Q: The target is the C-type lectin domain of rat killer cell lectin-like receptor subfamily B member 1B, allele A.

Target sequence: HQDKCFHVSQTSITWKGSLADCGGKGATLLLVQDQEELRFLRNLTKRISSSFWIGLSYTLSDEKWKWINGSTLNSDALNITGDTEKDSCASVSQDKVLSESCDSDNIWICQ

Starting minibinder: MLKDMYAILLKGGPYVLIYVLEENGFLYYEAIYFDDDRGIEEFVSRDDSLLQVLEDIREYVRRRN

The two are predicted to dock like this:
Amino acid sequence: HQDKCFHVSQTSITWKGSLADCGGKGATLLLVQDQEELRFLRNLTKRISSSFWIGLSYTLSDEKWKWINGSTLNSDALNITGDTEKDSCASVSQDKVLSESCDSDNIWICQ
Amino acid sequence: MLKDMYAILLKGGPYVLIYVLEENGFLYYEAIYFDDDRGIEEFVSRDDSLLQVLEDIREYVRRRN
């Protein structure tokens, strides 16, 4: 069966720390691949009343959001709220994908 | 005390949350099924073996299909 399993952290750390934690477990930060996953994430954020890091980051030099697998975010696929005046990282909160400082603390999801 | 949490996303939108809990140094796992579209929240399993909880989840999902 094609069920998907995720780890949801119970502590908050930086985006890079989150990525490293997932890697140590043989996993990676979540890549949102379809609308079913996005709906699940939104429902989960409502249930636990928290935002969480996903595997998407923005570099000012490229002026593009990129997933950690190297692919570029199609701007039509996700609407990201927040400024990108510097390097930024993405989190999910309820009905939004947010651009935040990568040094902020959030819980995270590994896949 | 909640120590960790895992989620299993099922086809069609339902999901199972697995809570990793500790009480008096004893770890155990609790699984709860959610279908938010239908407003369903249903207990699946509680056991000190994660493998048993995973098997209970698989059987539960099989019965619902």
């Amino acid at each position: 069966h094609q069920d998907k399993c995720f780890h949801v952290s119970q502590t908050s750390i930086t985006w890079k720390g989150s990525l490293a934690d997932c890697g140590g477990k043989g996993a990676t930060l979540l890549l949102v691949q379809d609308q079913e996953e996005l709906r699940f994430l939104r429902n989960l954020t409502k249930r636990i009343s928290s935002s969480f890091w996903i595997g998407l980051s923005y570099t000012l030099s490229d002026e593009k959001w990129k997933w950690i697998n190297g692919s570029t975010l199609n701007s039509d696929a996700l609407n990201i709220t927040g400024d990108t005046e510097k390097d930024s990282c993405a989190s999910v909160s309820q009905d939004k994908v947010l651009s935040e400082s990568c040094d902020s603390d959030n819980i995270w999801i590994c896949q | 005390m909640l120590k960790d949490m895992y989620a299993i996303l099922l086809k069609g939108g339902p999901y199972v949350l697995i809570y990793v809990l500790e009480e008096n140094g004893f770890l155990y796992y609790e699984a709860i099924y959610f279908d938010d579209d239908r407003g369903i929240e249903e207990f699946v399993s509680r056991d000190d073996s994660l493998l048993q909880v995973l098997e209970d989840i698989r059987e539960y999902v099989r019965r619902r299909n």

A: All structures and binding changes here are computed predictions, not experimental observations.

Q: Is I8F+L17I+F26G predicted to gain affinity?

A: No, predicted affinity falls, so the starting design remains the baseline. On the binder's first strand, Phe8 packs against target Cys5, which Ile8 only grazed. On its second, Ile17 loosens the contact Leu17 had with target Leu44. Position 26 has no steady target contact, though glycine could destabilize its strand.

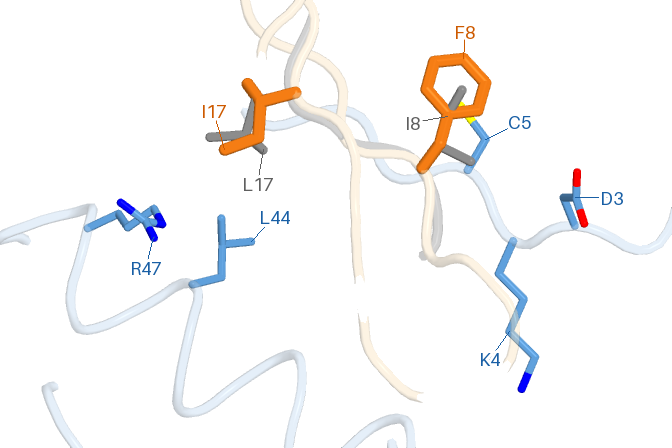
I8F and L17I near target Cys5 and Leu44, with old side chains gray, new ones orange and target residues blue. Each close-up shows one of several predicted models, with close polar atoms joined by dashes; the text follows the consensus of the predictions, so the two can differ.

Q: Is A7G+D36E likely to harm binding?

A: No, it is predicted to help, and becomes the baseline. Binder Gly7 gives up alanine's contact with target Phe40 but keeps the backbone hydrogen bond to target Phe6, against which binder Leu17 now packs. Removing the methyl may let the surfaces settle together. In a binder loop, Glu36 preserves aspartate's contacts with target Asn43 and Arg47. Neither mutation can be credited alone.

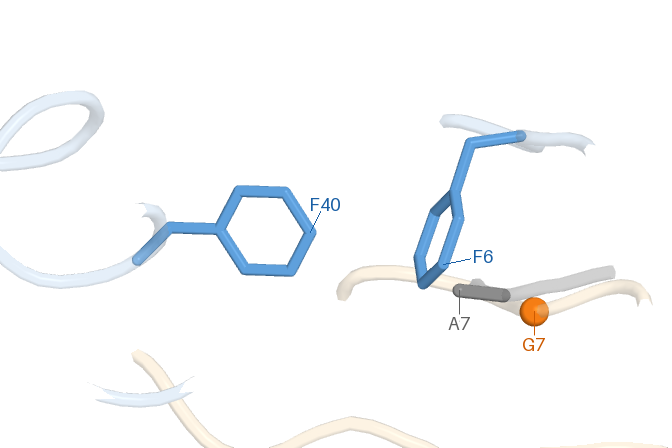
A7G beside target Phe6 and Phe40.

Q: Does G7L+I8V+E36I gain or lose affinity against the baseline?

A: It loses a great deal in the model. Binder Leu7 reaches target Phe6, Phe40 and Leu44, but Leu17 loses its contact with that phenylalanine at position 6, suggesting crowding. Binder Val8 lets go of target Asp3, and Ile36 cannot keep the salt bridge to target Arg47.

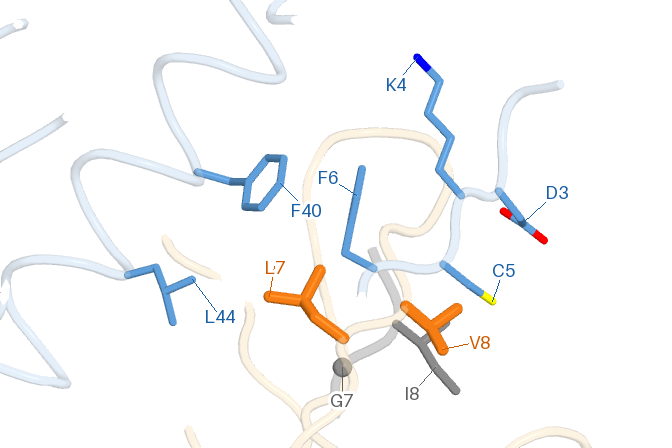
G7L and I8V near target Asp3, Phe6, Phe40 and Leu44.

Q: Does P14L+Y15I+N65Q retain less affinity than the baseline?

A: No, it is predicted to hold more, and all three mutations carry forward. On the binder's second strand, Leu14 adds packing against target Arg39. Where Tyr15 packed only on target Phe40, Ile15 also meets target Phe6 and Asn43, so a compact, branched side chain may fit this largely hydrophobic patch better. Binder Gly13 gains a backbone hydrogen bond to target Asn43, while position 65 stays off the interface.

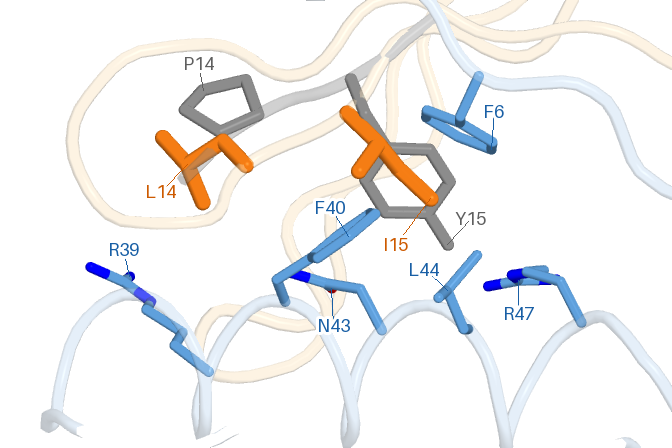
Y15I and P14L near target Phe6, Arg39, Phe40 and Asn43.

Q: Does I8R+L9I+F34Y hurt or help binding?

A: It is predicted to hurt badly, leaving no reliable bound arrangement. In the baseline, binder Ile8 rests on target Cys5, Leu9 pairs its backbone with target Lys4 and packs on Phe40, and Phe34 lies against target Arg47. Added charge or altered branching might disturb the strand pairing, but the cause is unresolved.

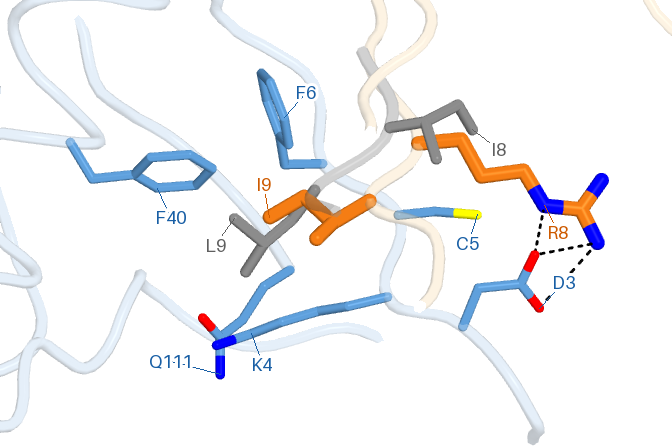
L9I and I8R near target Lys4, Cys5 and Phe40.

Q: Would I8V+L17F+E36D improve affinity?

A: No, computed affinity drops. Binder Val8 is only loosely in contact with target Cys5, though Phe17 adds target Leu44 to its partners. The shorter binder Asp36 forms a salt bridge with target Arg47 but loses its hold on Asn43, and neighboring Asp37 switches from target Arg42 to Lys46. That loop rearrangement may contribute.

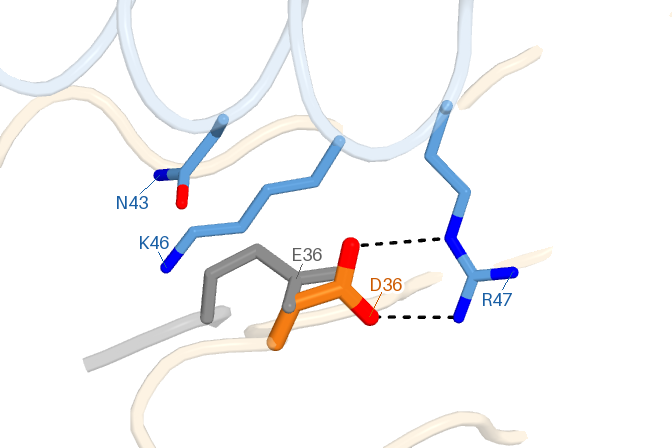
E36D near target Asn43, Lys46 and Arg47.

Q: Is Y6F+I8F likely to be harmful?

A: No, it is predicted to be neutral, and the baseline stands. Binder Phe6 packs on target His7 as tyrosine did, suggesting the hydroxyl is dispensable. Binder Phe8 takes over isoleucine's contact with target Cys5.

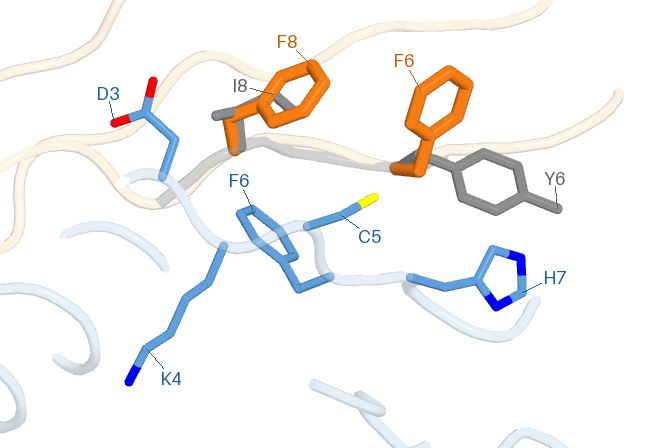
I8F and Y6F beside target Cys5 and His7.

Q: Does I8P+L9W+E41Y gain or lose affinity?

A: Predicted affinity falls sharply, and the model cannot place the binder with confidence. Proline at binder position 8 could distort the pairing strand, and tryptophan may overfill Leu9's place against target Phe40. Tyrosine also removes the charge binder Glu41 offered target Arg47.

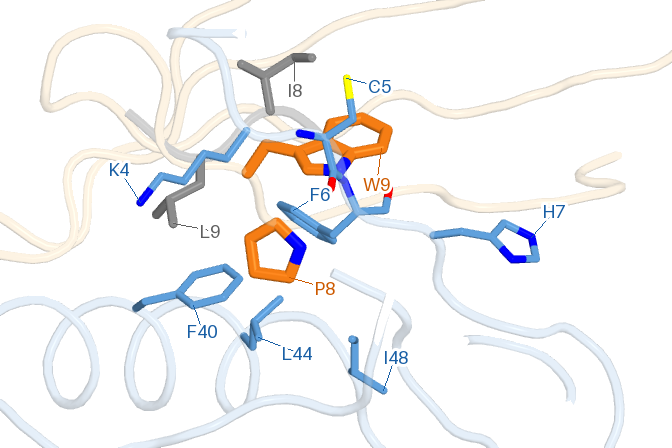
L9W and I8P laid onto the baseline's pose, near target Lys4, Cys5 and Phe40.

Q: Does Y6M+G7I retain less affinity?

A: Yes, far less is predicted, with no dependable docking. Methionine removes the binder ring that lay against target His7, and isoleucine adds bulk where binder Gly7 pairs with target Phe6. Together with the Leu7 variant, this suggests little room at position 7, although neither mutation appears alone.

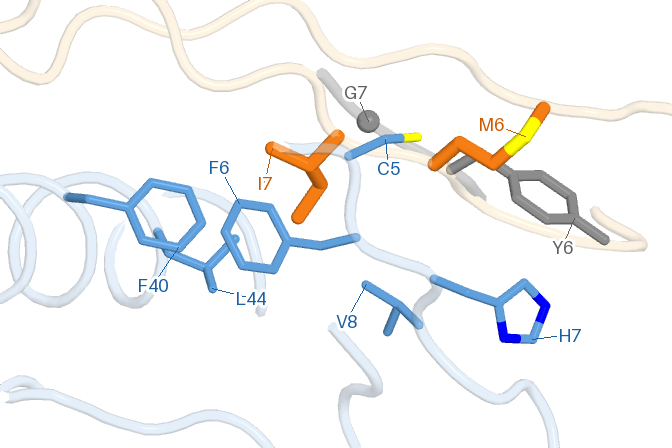
G7I and Y6M near target Phe6, His7 and Phe40.

Q: Does L14Y+D37W hurt or help?

A: It hurts greatly in the prediction. Binder Asp37 formed salt bridges with target Arg39 and Arg42, whereas Trp37 merely packs on Arg39. Binder Tyr14 loses leucine's contact with that arginine, and Ile15 slips off target Phe6. This basic stretch of target helix probably prefers an acidic partner.

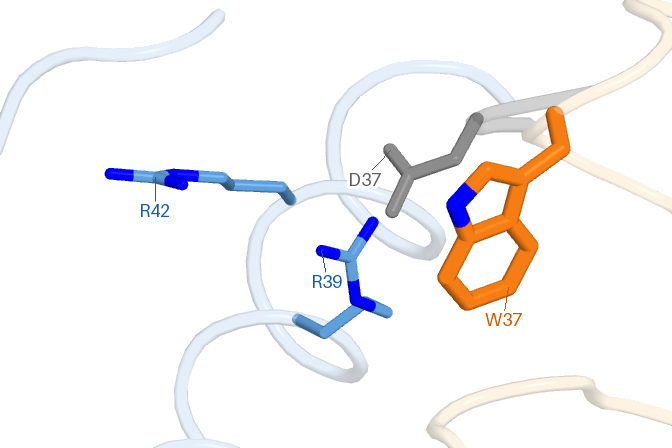
D37W beside target Arg39 and Arg42.

Q: Is Y6F+G7A+E36D a gain-of-affinity change?

A: No, it reduces modelled affinity. Binder Phe6 broadens its contacts and Ala7 reaches target Phe40, but Ile15 and Leu17 both lose target Phe6, perhaps held off by the methyl. Binder Asp36 forms salt bridges with target Lys46 and Arg47, yet contact with Asn43 disappears, as does the link from binder Asp37 to target Arg42.

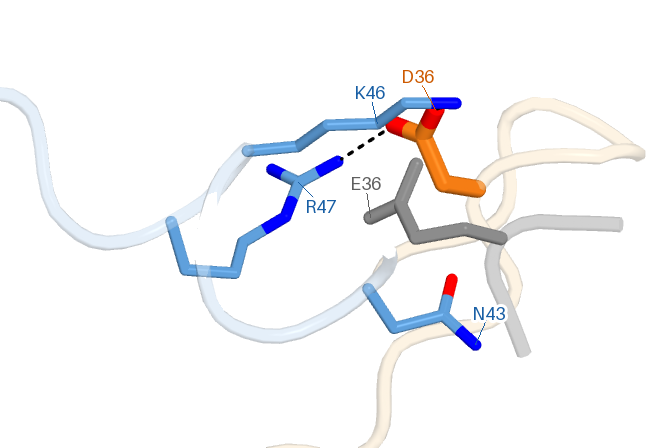
E36D with target Asn43, Lys46 and Arg47.

Q: Is L2N+L9K+L17A likely to harm binding?

A: Yes, the model predicts harm. Binder Lys9 keeps leucine's contacts and adds a salt bridge to target Glu37 and a hydrogen bond to Gln111. However, binder Ala17 is too short to reach target Phe6 and Arg47, and that lost packing may outweigh the polar gains. Binder position 2 only brushes target Gln10 either way.

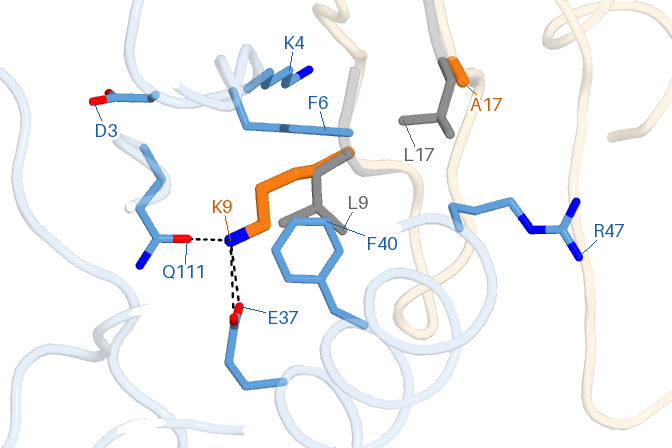
L9K and L17A near target Phe6, Glu37, Arg47 and Gln111.

Q: Does K3V+L17R+E36K gain or lose affinity?

A: It loses heavily in the model, which finds no convincing complex. Binder Lys3 had little contact to lose. The other mutations put positive charges where binder Leu17 met target Phe6 and Arg47, and where binder Glu36 met target Asn43 and Lys46, so repulsion is plausible.

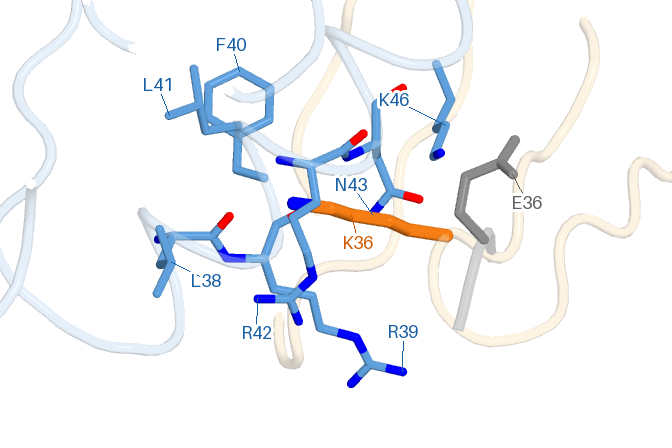
E36K laid onto the baseline's pose, near target Arg42, Asn43 and Lys46.

Q: Does Y6F+I8F+L14P retain less affinity?

A: No, it holds more by prediction and becomes the baseline. Binder Phe6 and Phe8 maintain the contacts with target His7 and Cys5, and Leu10 gains target Asp3. Since Y6F+I8F alone was neutral, restoring binder Pro14 appears to make the difference here, despite giving up packing on target Arg39. The contacts don't explain why, but proline may steady the start of the second strand.

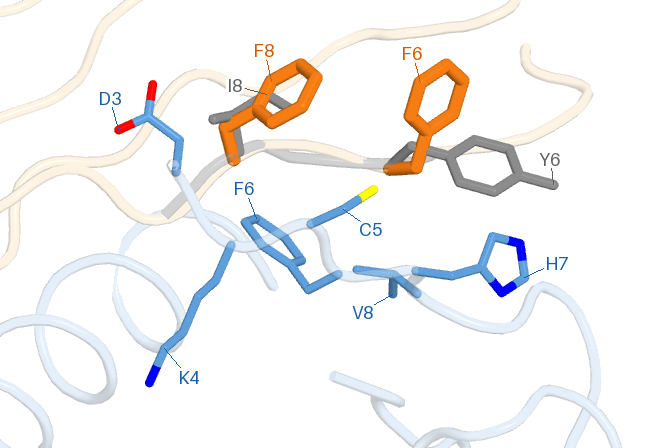
I8F and Y6F near target Asp3, Cys5 and His7.

Q: Does K3T+D4A+K11N hurt or help?

A: It is expected to hurt severely, and no trustworthy pose emerges. Binder Lys3 and Lys11 only skimmed target Gln10 and Glu36, respectively. Binder Asp4 made a hydrogen bond to target His7 that alanine's side chain cannot, making D4A the main suspect, though unproven.

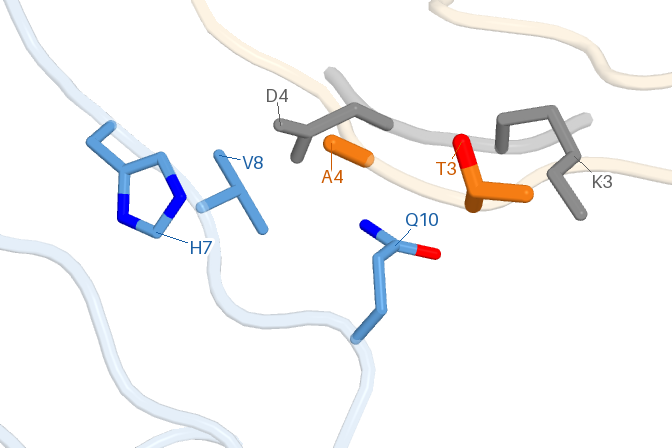
D4A and K3T near target His7, Val8 and Gln10.

Q: Would F8I+I15Y+E36D raise affinity?

A: No, predicted affinity drops steeply. Binder Ile8 shifts from target Cys5 to Asp3, and Tyr15 keeps target Phe40 but loses Phe6 and Asn43. Binder Asp36 gains a salt bridge to target Arg47, while Asp37 again loses Arg42. Both backbone hydrogen bonds to target Asn43, from binder positions 13 and 36, also go.

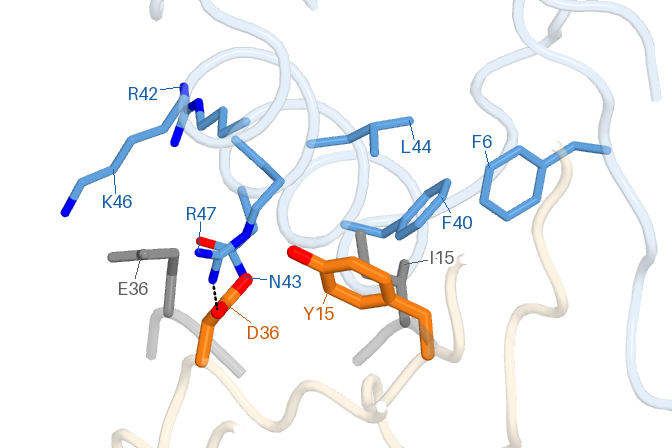
I15Y and E36D near target Phe6, Phe40, Asn43 and Arg47.

Q: Is Y33F+D47N likely to be harmful?

A: No, likely neutral according to the model, so the baseline is kept. These positions, on the binder's third and fourth strands, make no lasting target contact before or after.

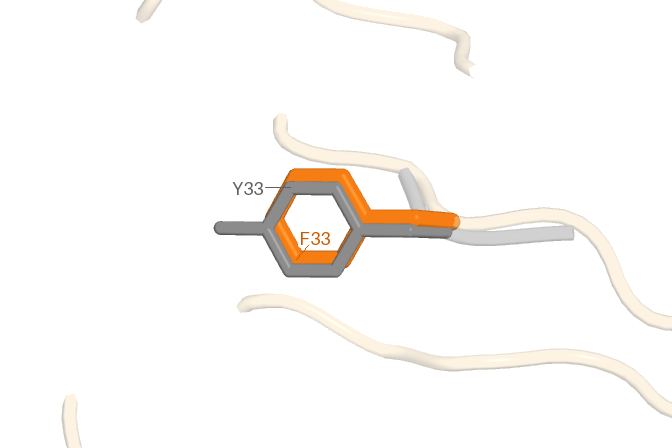
Y33F, with no target residue close enough to draw.

Q: Does V16I+E36V+E41K gain or lose affinity?

A: Neither; predicted affinity is about conserved, and the baseline stays. Binder position 16 remains marginal to target Phe6. Binder Val36 keeps the backbone hydrogen bond to target Asn43 and packs on Arg42, Asn43 and Lys46, suggesting that fit there matters more than charge. Binder Lys41 replaces a salt bridge with a like charge near target Arg47, so that bridge is either minor or compensated for.

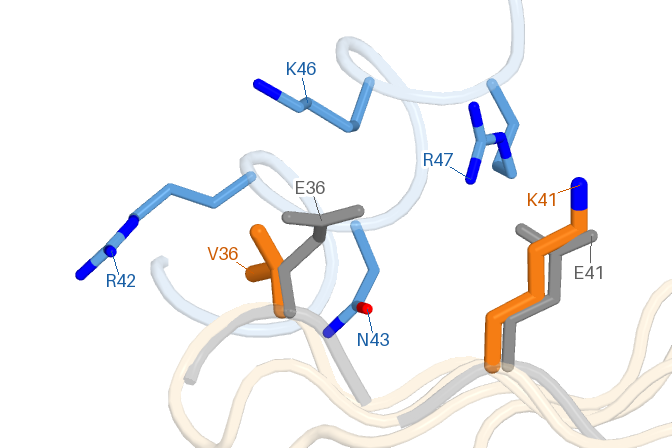
E36V and E41K near target Arg42, Asn43, Lys46 and Arg47.

Q: Does L2Y+F8Y+D37N retain less affinity?

A: Yes, much less in the prediction. Binder Tyr2 packs on target Gln10, while Tyr8 leaves target Cys5 to hydrogen-bond with Asp3. Uncharged binder Asn37 loses target Arg39 and Arg42, and Leu9 comes off target Phe40. As with D37W, losing the acid may be costly, though other mutations accompany it.

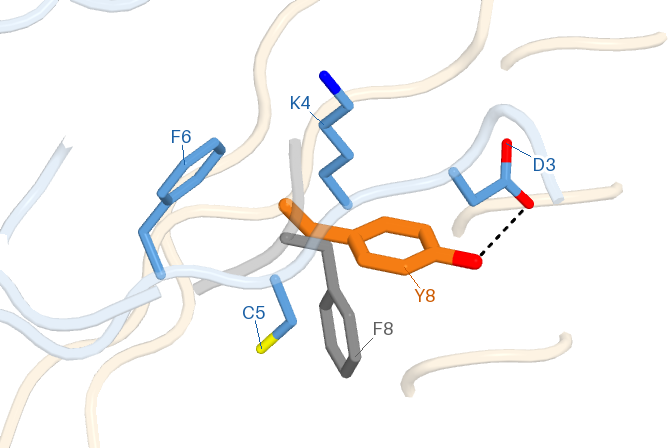
F8Y near target Asp3 and Cys5.

Q: Which design comes out best?

A: The baseline set by Y6F+I8F+L14P, which is predicted to bind far better than the start, with a confidently modelled interface. Its net mutations are Y6F+A7G+I8F+Y15I+D36E+N65Q.

Final sequence: MLKDMFGFLLKGGPIVLIYVLEENGFLYYEAIYFDEDRGIEEFVSRDDSLLQVLEDIREYVRRRQ

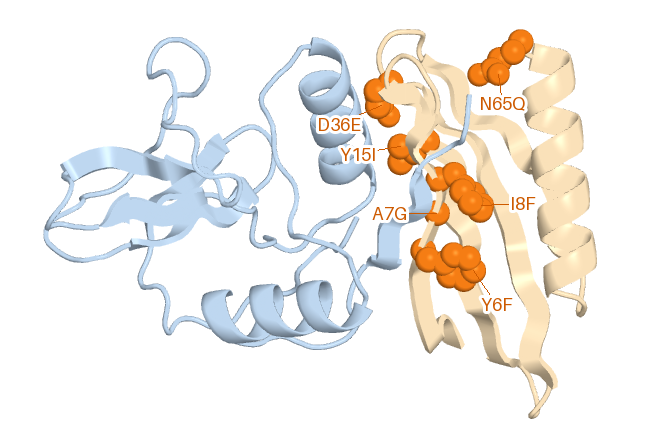
The final complex, with the target pale blue, the binder pale orange and side chains that differ from the start as orange spheres.

Q: What does this target want from a binder?

A: The predictions favor a paired strand, with binder Met5, Gly7 and Leu9 bonded through their backbones to target Val8, Phe6 and Lys4. Along it, they favor Asp4 and an aromatic residue at position 6 facing target His7, glycine at 7, and phenylalanine or isoleucine at 8 against target Cys5.

Binder Leu9, Ile15 and Leu17 supply medium-sized hydrophobic side chains for the patch around target Phe6 and Phe40, with proline preferred at 14. Against the target's basic helix, the model favors binder Asp37 near Arg39 and Arg42, Phe34 on Arg47, and a residue at 36 that keeps the backbone bond to Asn43, as glutamate and valine do.

It disfavors bulk at binder position 7, alanine at 17, a return to aspartate at 36, loss of the acids at 4 or 37, and positive charge at 17 and 36. These preferences are inferred from combined mutations, so each is less certain on its own.